A nanobody against an Imm30 family immunity protein

The binder covers a mostly helical surface of an Imm30 family immunity protein from Nostoc sp., where acidic side chains lie among hydrophobic ones and short loops border the helices. All structures and binding outcomes here come from computer prediction, and none is a laboratory measurement.

The target, possibly a single domain of the protein: MNQNNLLAILRQNRLMQTQQQVTDFENALAEIANNPEQQNLSAYHLILDGQCQQPEVMFSLIDFLESFDIEEQIAAFIKVVPQLMINAPEWTKIIHDRILNDDSAFM

The starting nanobody: DVQLVESGGGLVQPGGSLRLSCAASGDISSGNSMGWYRQAPGKQRELVATITRTGIKFYADSVKGRFTISRDNAKNTVYLQMNSLRPEDTAVYYCNADINIERYDEYRYWGQGTLVTVSS

Structure prediction before any mutation:
């Protein structure tokens, strides 16, 4: 299944108001994770939505975003911060804080 | 309070295999994800693999097809099966548990690390 179709499935189901939406979201995310495309990394960020009813499931998307090289993650994140602050301000803060705390403090 | 203890590191020839284990003490059954990071000397720590609570797995591009993450929730243990090892995989490998739905920074736990050396 191509990436545009998988992204559309994520976007259509990201509110997770039903179990079917959760299932469809998780299946699309797992499929994206099998063949991630770096050029879509900003678009993957834009799936985050502060109105999501299942934040634990949405956190799987954070895990996916963090699976890319940190420099790639940061570059893609910065490009879409203005939109993310509108759609998902709390998720944006979580990503920002996790990027800042990822580096050296534990070494 | 959670402690993570890695084991299974060692010296191995290129093309060889190792299996890392990370046993947790404490209750991590409510955790979001567990994972493995690695850090080679002079380099930034990088993600290797993550497994979510529901079993979705994410891998760094450099290890896809060679490494497999798995989780045994009954034993509070995460594993990393490393196959087709290369000298570039030489690093200290750290286990991570991320229990942060409520307070993400407060619940991010790390092990002490286990050294993997891939050298002929």
């Amino acid at each position: 299944m191509n990436q545009n179709n998988l992204l559309a499935i994520l976007r259509q189901n990201r509110l997770m108001q039903t179990q079917q939406q959760v299932t469809d979201f998780e299946n699309a995310l797992a499929e994206i994770a099998n063949n991630p495309e770096q050029q879509n990394l900003s678009a993957y960020h834009l799936i985050l939505d502060g109105q999501c009813q299942q934040p634990e499931v949405m956190f799987s998307l954070i895990d996916f975003l963090e699976s890319f090289d940190i420099e790639e993650q940061i570059a893609a994140f910065i490009k879409v911060v203005p939109q993310l602050m509108i759609n998902a301000p709390e998720w944006t803060k979580i990503i920002h804080d996790r990027i800042l705390n990822d580096d050296s403090a534990f070494m | 309070d959670v402690q993570l203890v890695e084991s299974g590191g060692g010296l191995v020839q290129p093309g060889g295999s190792l299996r890392l284990s990370c046993a947790a003490s404490g209750d991590i059954s409510s955790g979001n994800s567990m994972g493995w990071y690695r850090q080679a000397p002079g380099k930034q720590r990088e993600l290797v693999a993550t497994i979510t609570r529901t079993g979705i797995k994410f891998y760094a591009d450099s290890v896809k097809g060679r490494f497999t993450i798995s989780r045994d929730n009954a034993k509070n243990t995460v594993y990393l099966q490393m196959n087709s090892l290369r000298p570039e995989d030489t690093a200290v490998y750290y286990c991570n548990a991320d229990i942060n739905i409520e307070r993400y920074d407060e619940y991010r736990y790390w092990g002490q690390g286990t050294l993997v050396t891939v050298s002929s």

Residues are numbered sequentially along each chain, without an antibody numbering scheme. Mutations are always in the binder, and target residues are identified as such. Each mutant is made from, and compared with, the parent sequence, meaning the best design up to that point.

1. Is T52L likely to make the binder stickier toward the target? No, likely far less sticky. T52 in CDR2 rests against target S60 and D63, and with leucine the complex cannot be modelled reliably. A purely hydrophobic side chain is probably a poor match for these polar neighbours.

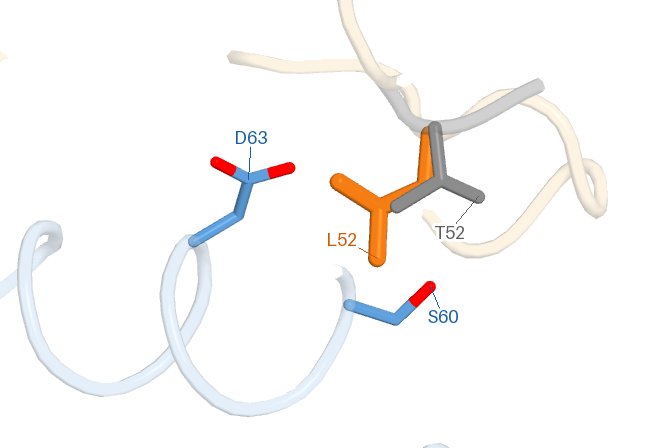
T52L beside target S60 and D63, with the old side chain gray, the new one orange and target residues blue. These views use one predicted model apiece and draw its polar contacts as dashes; the description keeps to bonds found in a majority of the models.

2. Does T50D+N100G+Y104F make this a better binder? No, a worse one is predicted. In the parent sequence, T50 in CDR2 has no consistent contact, while in CDR3 N100 grazes target F59 and Y104 lies against target I94 and D97. The mutant has no dependable binding geometry, and the added charge, extra flexibility and missing hydroxyl cannot be judged separately.

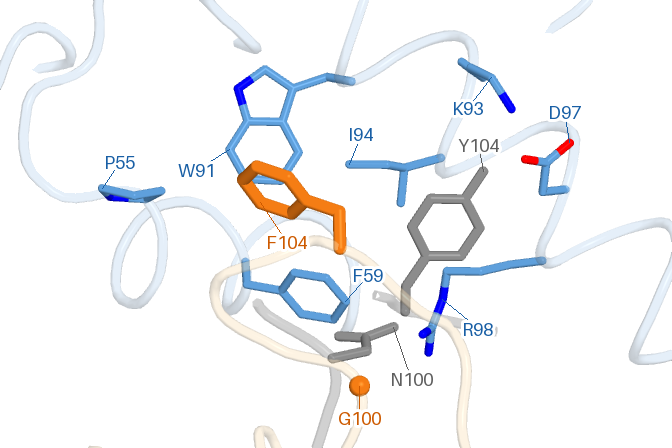
Y104F and N100G near target residues including F59, I94 and D97.

3. Does R108Q render the binder less effective at binding the target? Yes, it is predicted to be less effective. R108 in CDR3 forms a salt bridge with target D102, although it also sits near the like charge of target R98. With neutral glutamine the placement becomes uncertain, suggesting that a long, positive side chain is useful here on balance.

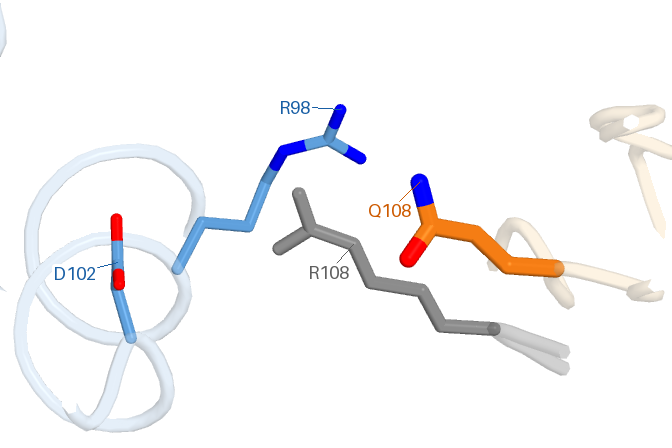
R108Q with target R98 and D102.

4. Will S33T let the binder engage the target more strongly? No, far less strongly in the prediction. S33 in CDR1 hydrogen-bonds to target D63. Threonine keeps a hydroxyl, yet the mutant finds no convincing fit, so even an added methyl group may be too much here.

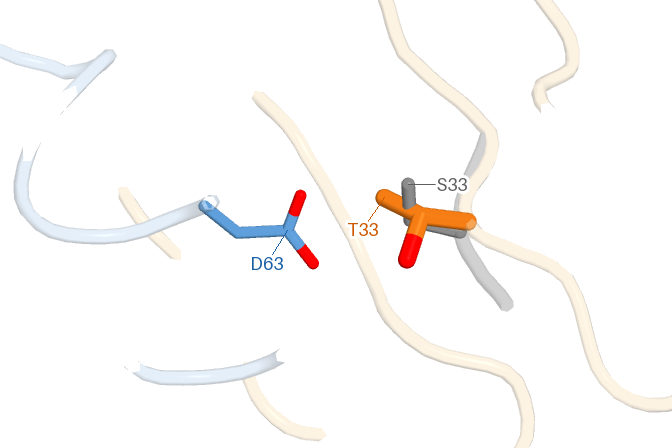
S33T near target D63, with the mutant laid onto the parent sequence's pose.

5. How is the binding outcome of T54S best characterised? Greatly improved binding is predicted, and this mutant becomes the parent sequence. Either residue at this CDR2 position hydrogen-bonds to target E26, and the contacts change mainly in CDR3. R103 gains a hydrogen bond to the backbone of target C52 and settles against target P55, while Y104 bonds to the backbone of target G50. Y104 leaves target D97, and R108 loses its salt bridge with target D102. Removing the methyl group may let the whole binder seat differently.

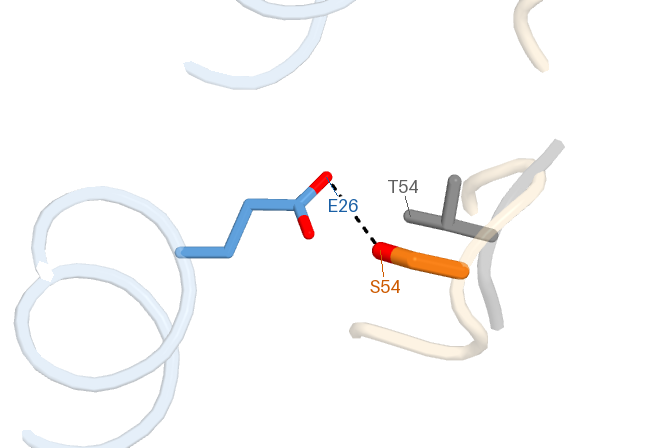
T54S beside target E26.

6. Is I56L+D98Q+Y104L likely to make the binder stickier? No, likely about unchanged, so the parent sequence stays. In CDR2, L56 keeps isoleucine's contacts with target E26 and A30 and adds target L29. In CDR3, Q98 replaces a salt bridge to target R98 with a hydrogen bond and removes a negative charge near target D63. L104 still lies against target E90, W91 and I94 but cannot bond to the backbone of target G50. Gains and losses may cancel.

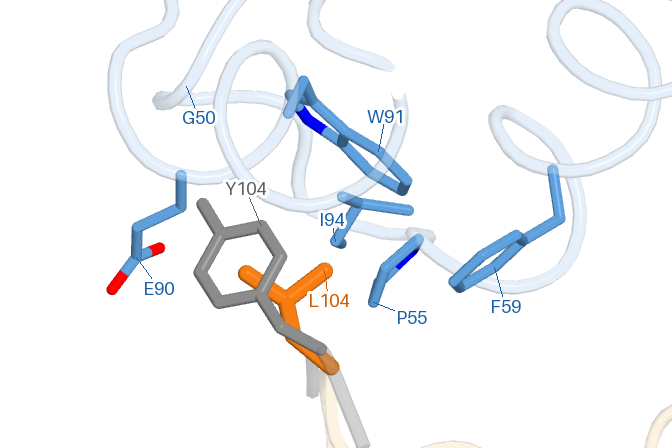
Y104L among target residues including G50, E90, W91 and I94.

7. Does F58V make this a better binder? No, it is expected to be a much worse one. The ring of F58 in CDR2 lies against target L29, A33, D63 and F64, and the valine mutant has no trustworthy docked structure. Valine is probably too short to fill this largely hydrophobic patch.

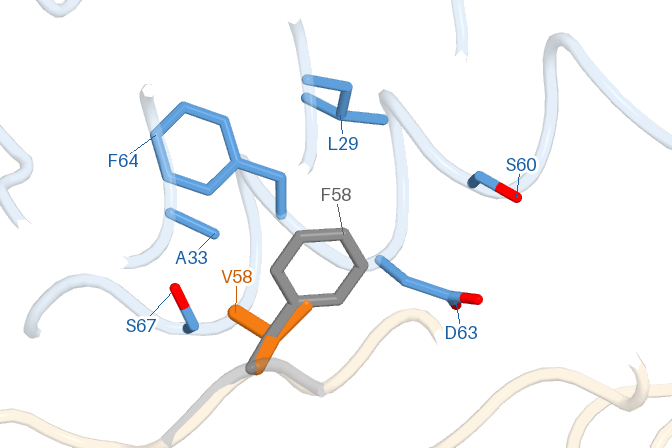
F58V near target L29, A33, D63 and F64, with the mutant laid onto the parent sequence's pose.

8. Does S54N render the binder less effective? Yes, the prediction is for less effective binding. Asparagine keeps the hydrogen bond to target E26 and also presses against that residue, so no lost contact explains the decline. Since serine outperforms threonine too, small size seems to matter here.

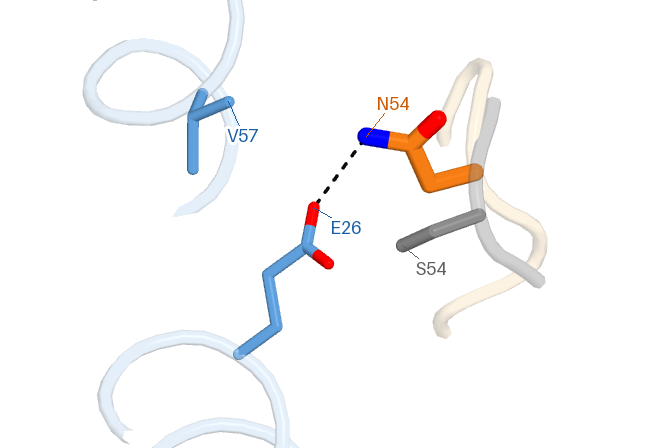
S54N with target E26 and V57.

9. Will Y107R let the binder engage the target more strongly? Yes, more strongly as modelled, and the mutation is carried forward. Neither side chain at this CDR3 position touches the target consistently, though N100 now rests against target E56. The contacts offer little explanation, but an altered loop shape or general attraction to the acidic surface could contribute.

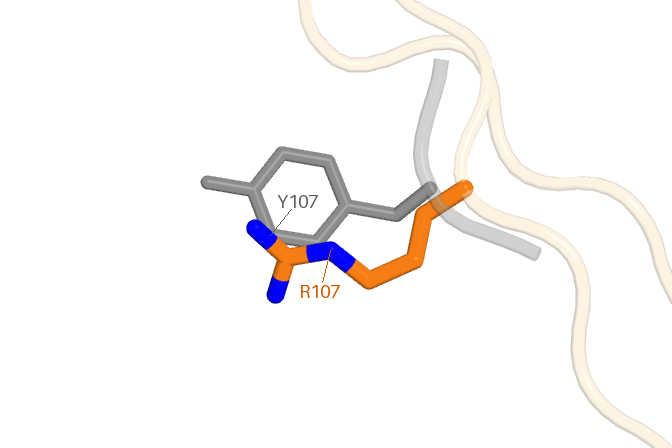
Y107R, with no target residue close enough to be drawn.

10. How is the binding outcome of R103P best characterised? Binding is predicted to be severely impaired. R103 in CDR3 hydrogen-bonds to the backbone of target G50 and C52, whereas proline keeps only the contact with target P55. Elsewhere, T52 meets target D63, and the binder's D98 comes near the like-charged target E66. The lost bonds need not be the cause, since proline is also short and may distort the loop.

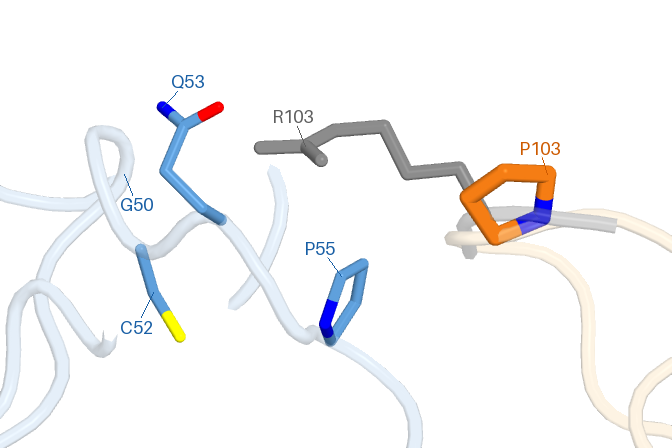
R103P beside target G50, C52, Q53 and P55.

11. Is S33Y likely to make the binder stickier? No, likely much less sticky. S33 only brushes target D63 in the current parent sequence, and tyrosine leaves the binding arrangement unresolved. As with threonine, lack of room is a plausible cause.

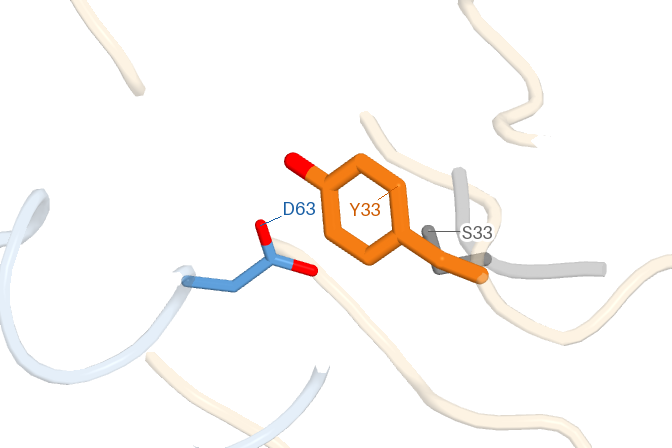
S33Y near target D63.

12. Does I101L make this a better binder? No, it is predicted to be much the same, and the mutation is not kept. Neither residue at this CDR3 position makes steady contact with the target, so exchanging similar hydrophobic side chains presumably changes little.

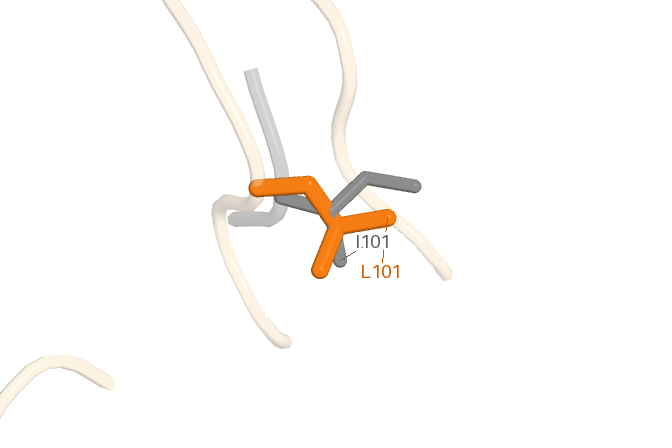
I101L, with no target residue near enough to appear.

13. Does S33Q render the binder less effective? Yes, far less effective by prediction. Glutamine presses against target D63, which serine only skims. The neighbouring N32 gains a hydrogen bond to the backbone of target E56, while N100 loses touch with that residue. This again suggests that extra bulk at position 33 disturbs the fit.

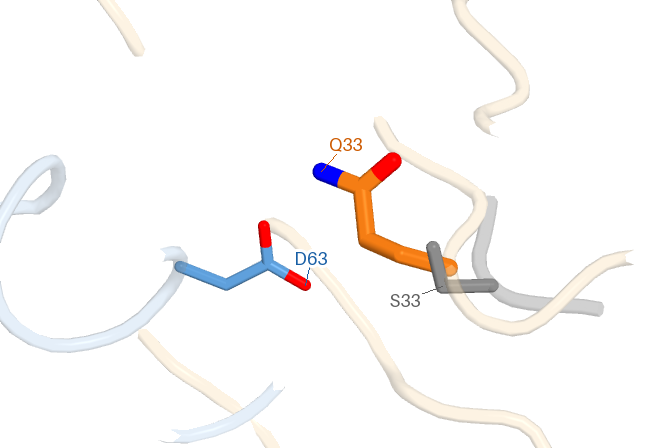
S33Q beside target D63.

14. Will R108H let the binder engage the target more strongly? No, much weaker engagement is expected. Arginine lies along target R98 despite their shared charge, whereas histidine hardly reaches it. N100 shifts from target E56 to F59, and Y104 loses its bond to the backbone of target G50. Like glutamine, histidine may lack the reach and charge needed to position CDR3.

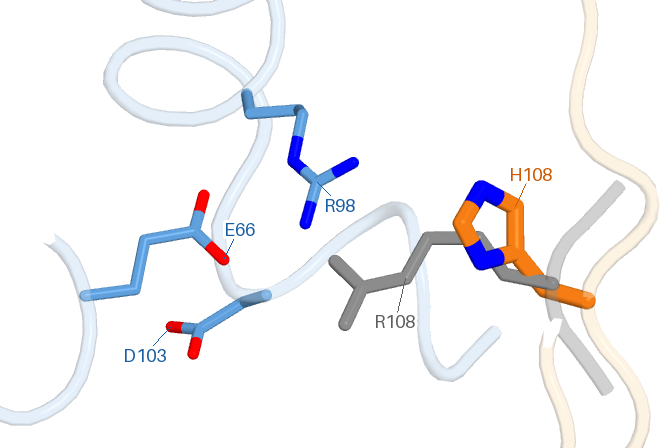
R108H with target E66, R98 and D103.

15. How is the binding outcome of T50W best characterised? The prediction is for greatly impaired binding. T50 now touches target D63, and tryptophan keeps that contact and adds a hydrogen bond. However, although Y104 reaches target P55, N100 leaves target E56, and R103 and Y104 lose their bonds to the backbone of target C52 and G50, respectively. The large ring probably displaces CDR3.

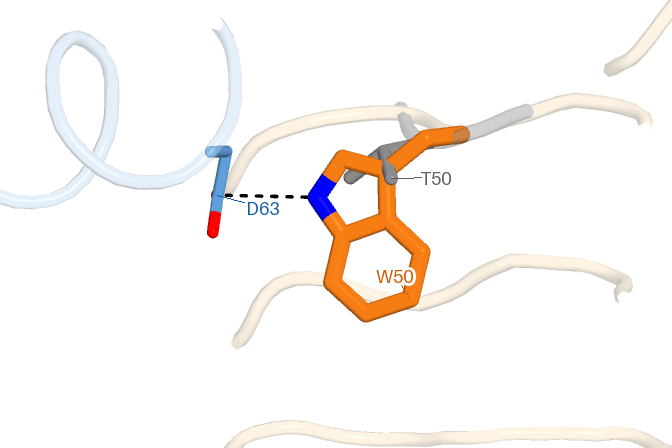
T50W beside target D63.

16. Is N100L likely to make the binder stickier? Yes, likely stickier, and this mutant becomes the parent sequence. Asparagine rests only against target E56, while leucine also reaches target P55 and F59. Covering those nonpolar rings with a hydrophobic side chain plausibly accounts for the gain.

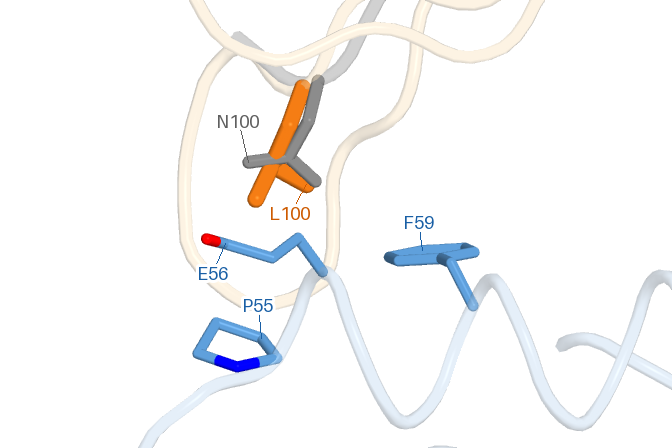
N100L with target P55, E56 and F59.

17. Does T52L+F58M+Y59S make this a better binder? No, a far worse one is predicted. Within CDR2, L52 still touches target S60, M58 keeps target L29, D63 and F64 but gives up A33 and S60, and S59 loses tyrosine's faint contact with target S67. Elsewhere, L47 leaves target E66, T50 leaves target D63, S54 loses its bond to target E26, and E106 approaches the like-charged target D63. Blame cannot be apportioned, though T52L alone also fares badly in an earlier parent sequence.

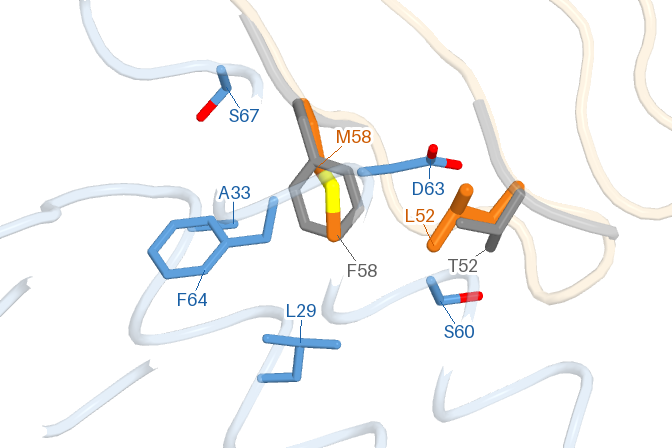
F58M and T52L among target L29, A33, S60, D63, F64 and S67.

18. Does S30G+T52Q+D98N render the binder less effective? No, it is predicted to be more effective, and all three mutations are carried forward. Position 30 in CDR1 has no steady contact before or after. Q52 hydrogen-bonds to target S60 and D63, where threonine merely touches S60, and N98 removes a negative charge near target D63. N32 bonds to the backbone of target E56 and framework Y37 to target E66, while T50 leaves target D63, L100 leaves target P55 and S54 loses its bond to target E26. A better polar match around target D63 is plausible, but no single mutation can be credited.

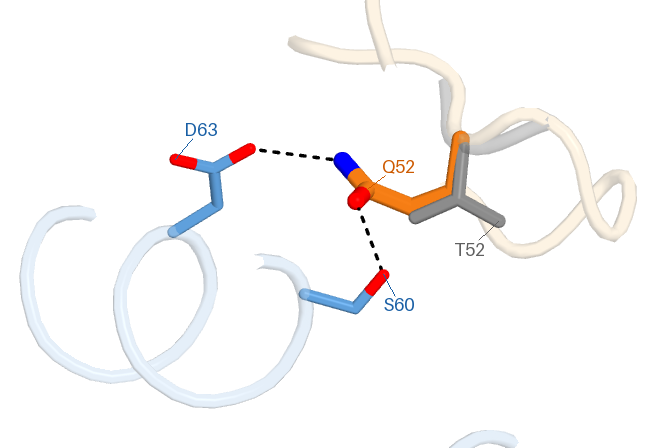
T52Q with target S60 and D63.

19. Will R103W let the binder engage the target more strongly? No, about as strongly in the model, so the parent sequence stays. Tryptophan gives up the bonds to the backbone of target G50 and C52 and lies against target Q53 and P55. L100 regains target P55, E106 moves away from target D63, and W110 loses target F106. Broad contact seems able to replace arginine's hydrogen bonds, which suggests that proline's problem is its small size or rigidity.

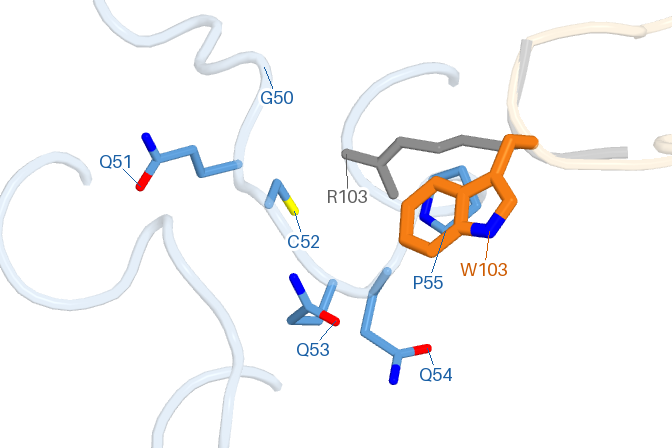
R103W beside the target stretch from G50 to P55.

The best design overall is mutant 18, which carries S30G+T52Q+T54S+D98N+N100L+Y107R. It has a confidently modelled interface and is predicted to bind far better than the starting nanobody.

Its sequence: DVQLVESGGGLVQPGGSLRLSCAASGDISGGNSMGWYRQAPGKQRELVATIQRSGIKFYADSVKGRFTISRDNAKNTVYLQMNSLRPEDTAVYYCNANILIERYDERRYWGQGTLVTVSS

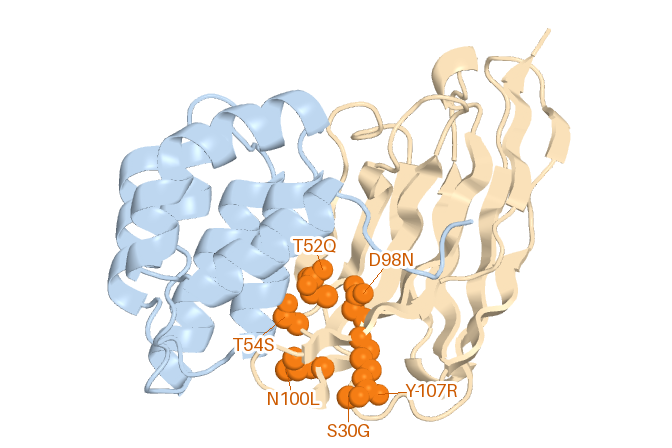
The whole final complex, with the target pale blue, the binder pale orange and side chains that differ from the start as orange spheres.

For this target, the predictions favor hydrophobic cover on either side of a polar centre. The binder's F58 supplies an aromatic ring over target L29, A33 and F64, with I56 alongside, while L100 covers target F59 and Y104 lies against target W91 and I94. At the centre, target S60 and D63 appear to suit hydrogen-bonding partners such as S33 and Q52, with a neutral residue at binder position 98, although Q52 and N98 are supported only in combination. In CDR3, the predictions favor arginine at 108, which ends up in a salt bridge with target E66, arginine at 107 for less clear reasons, and a large side chain, arginine or tryptophan, at 103.

They also favor small residues at binder positions 33, 50 and 54, with serine the best of those tried at 33 and 54. Added bulk at these positions is predicted to weaken binding even when it brings a new contact. The other changes to avoid are leucine at 52, valine at 58, proline at 103, and glutamine or histidine at 108.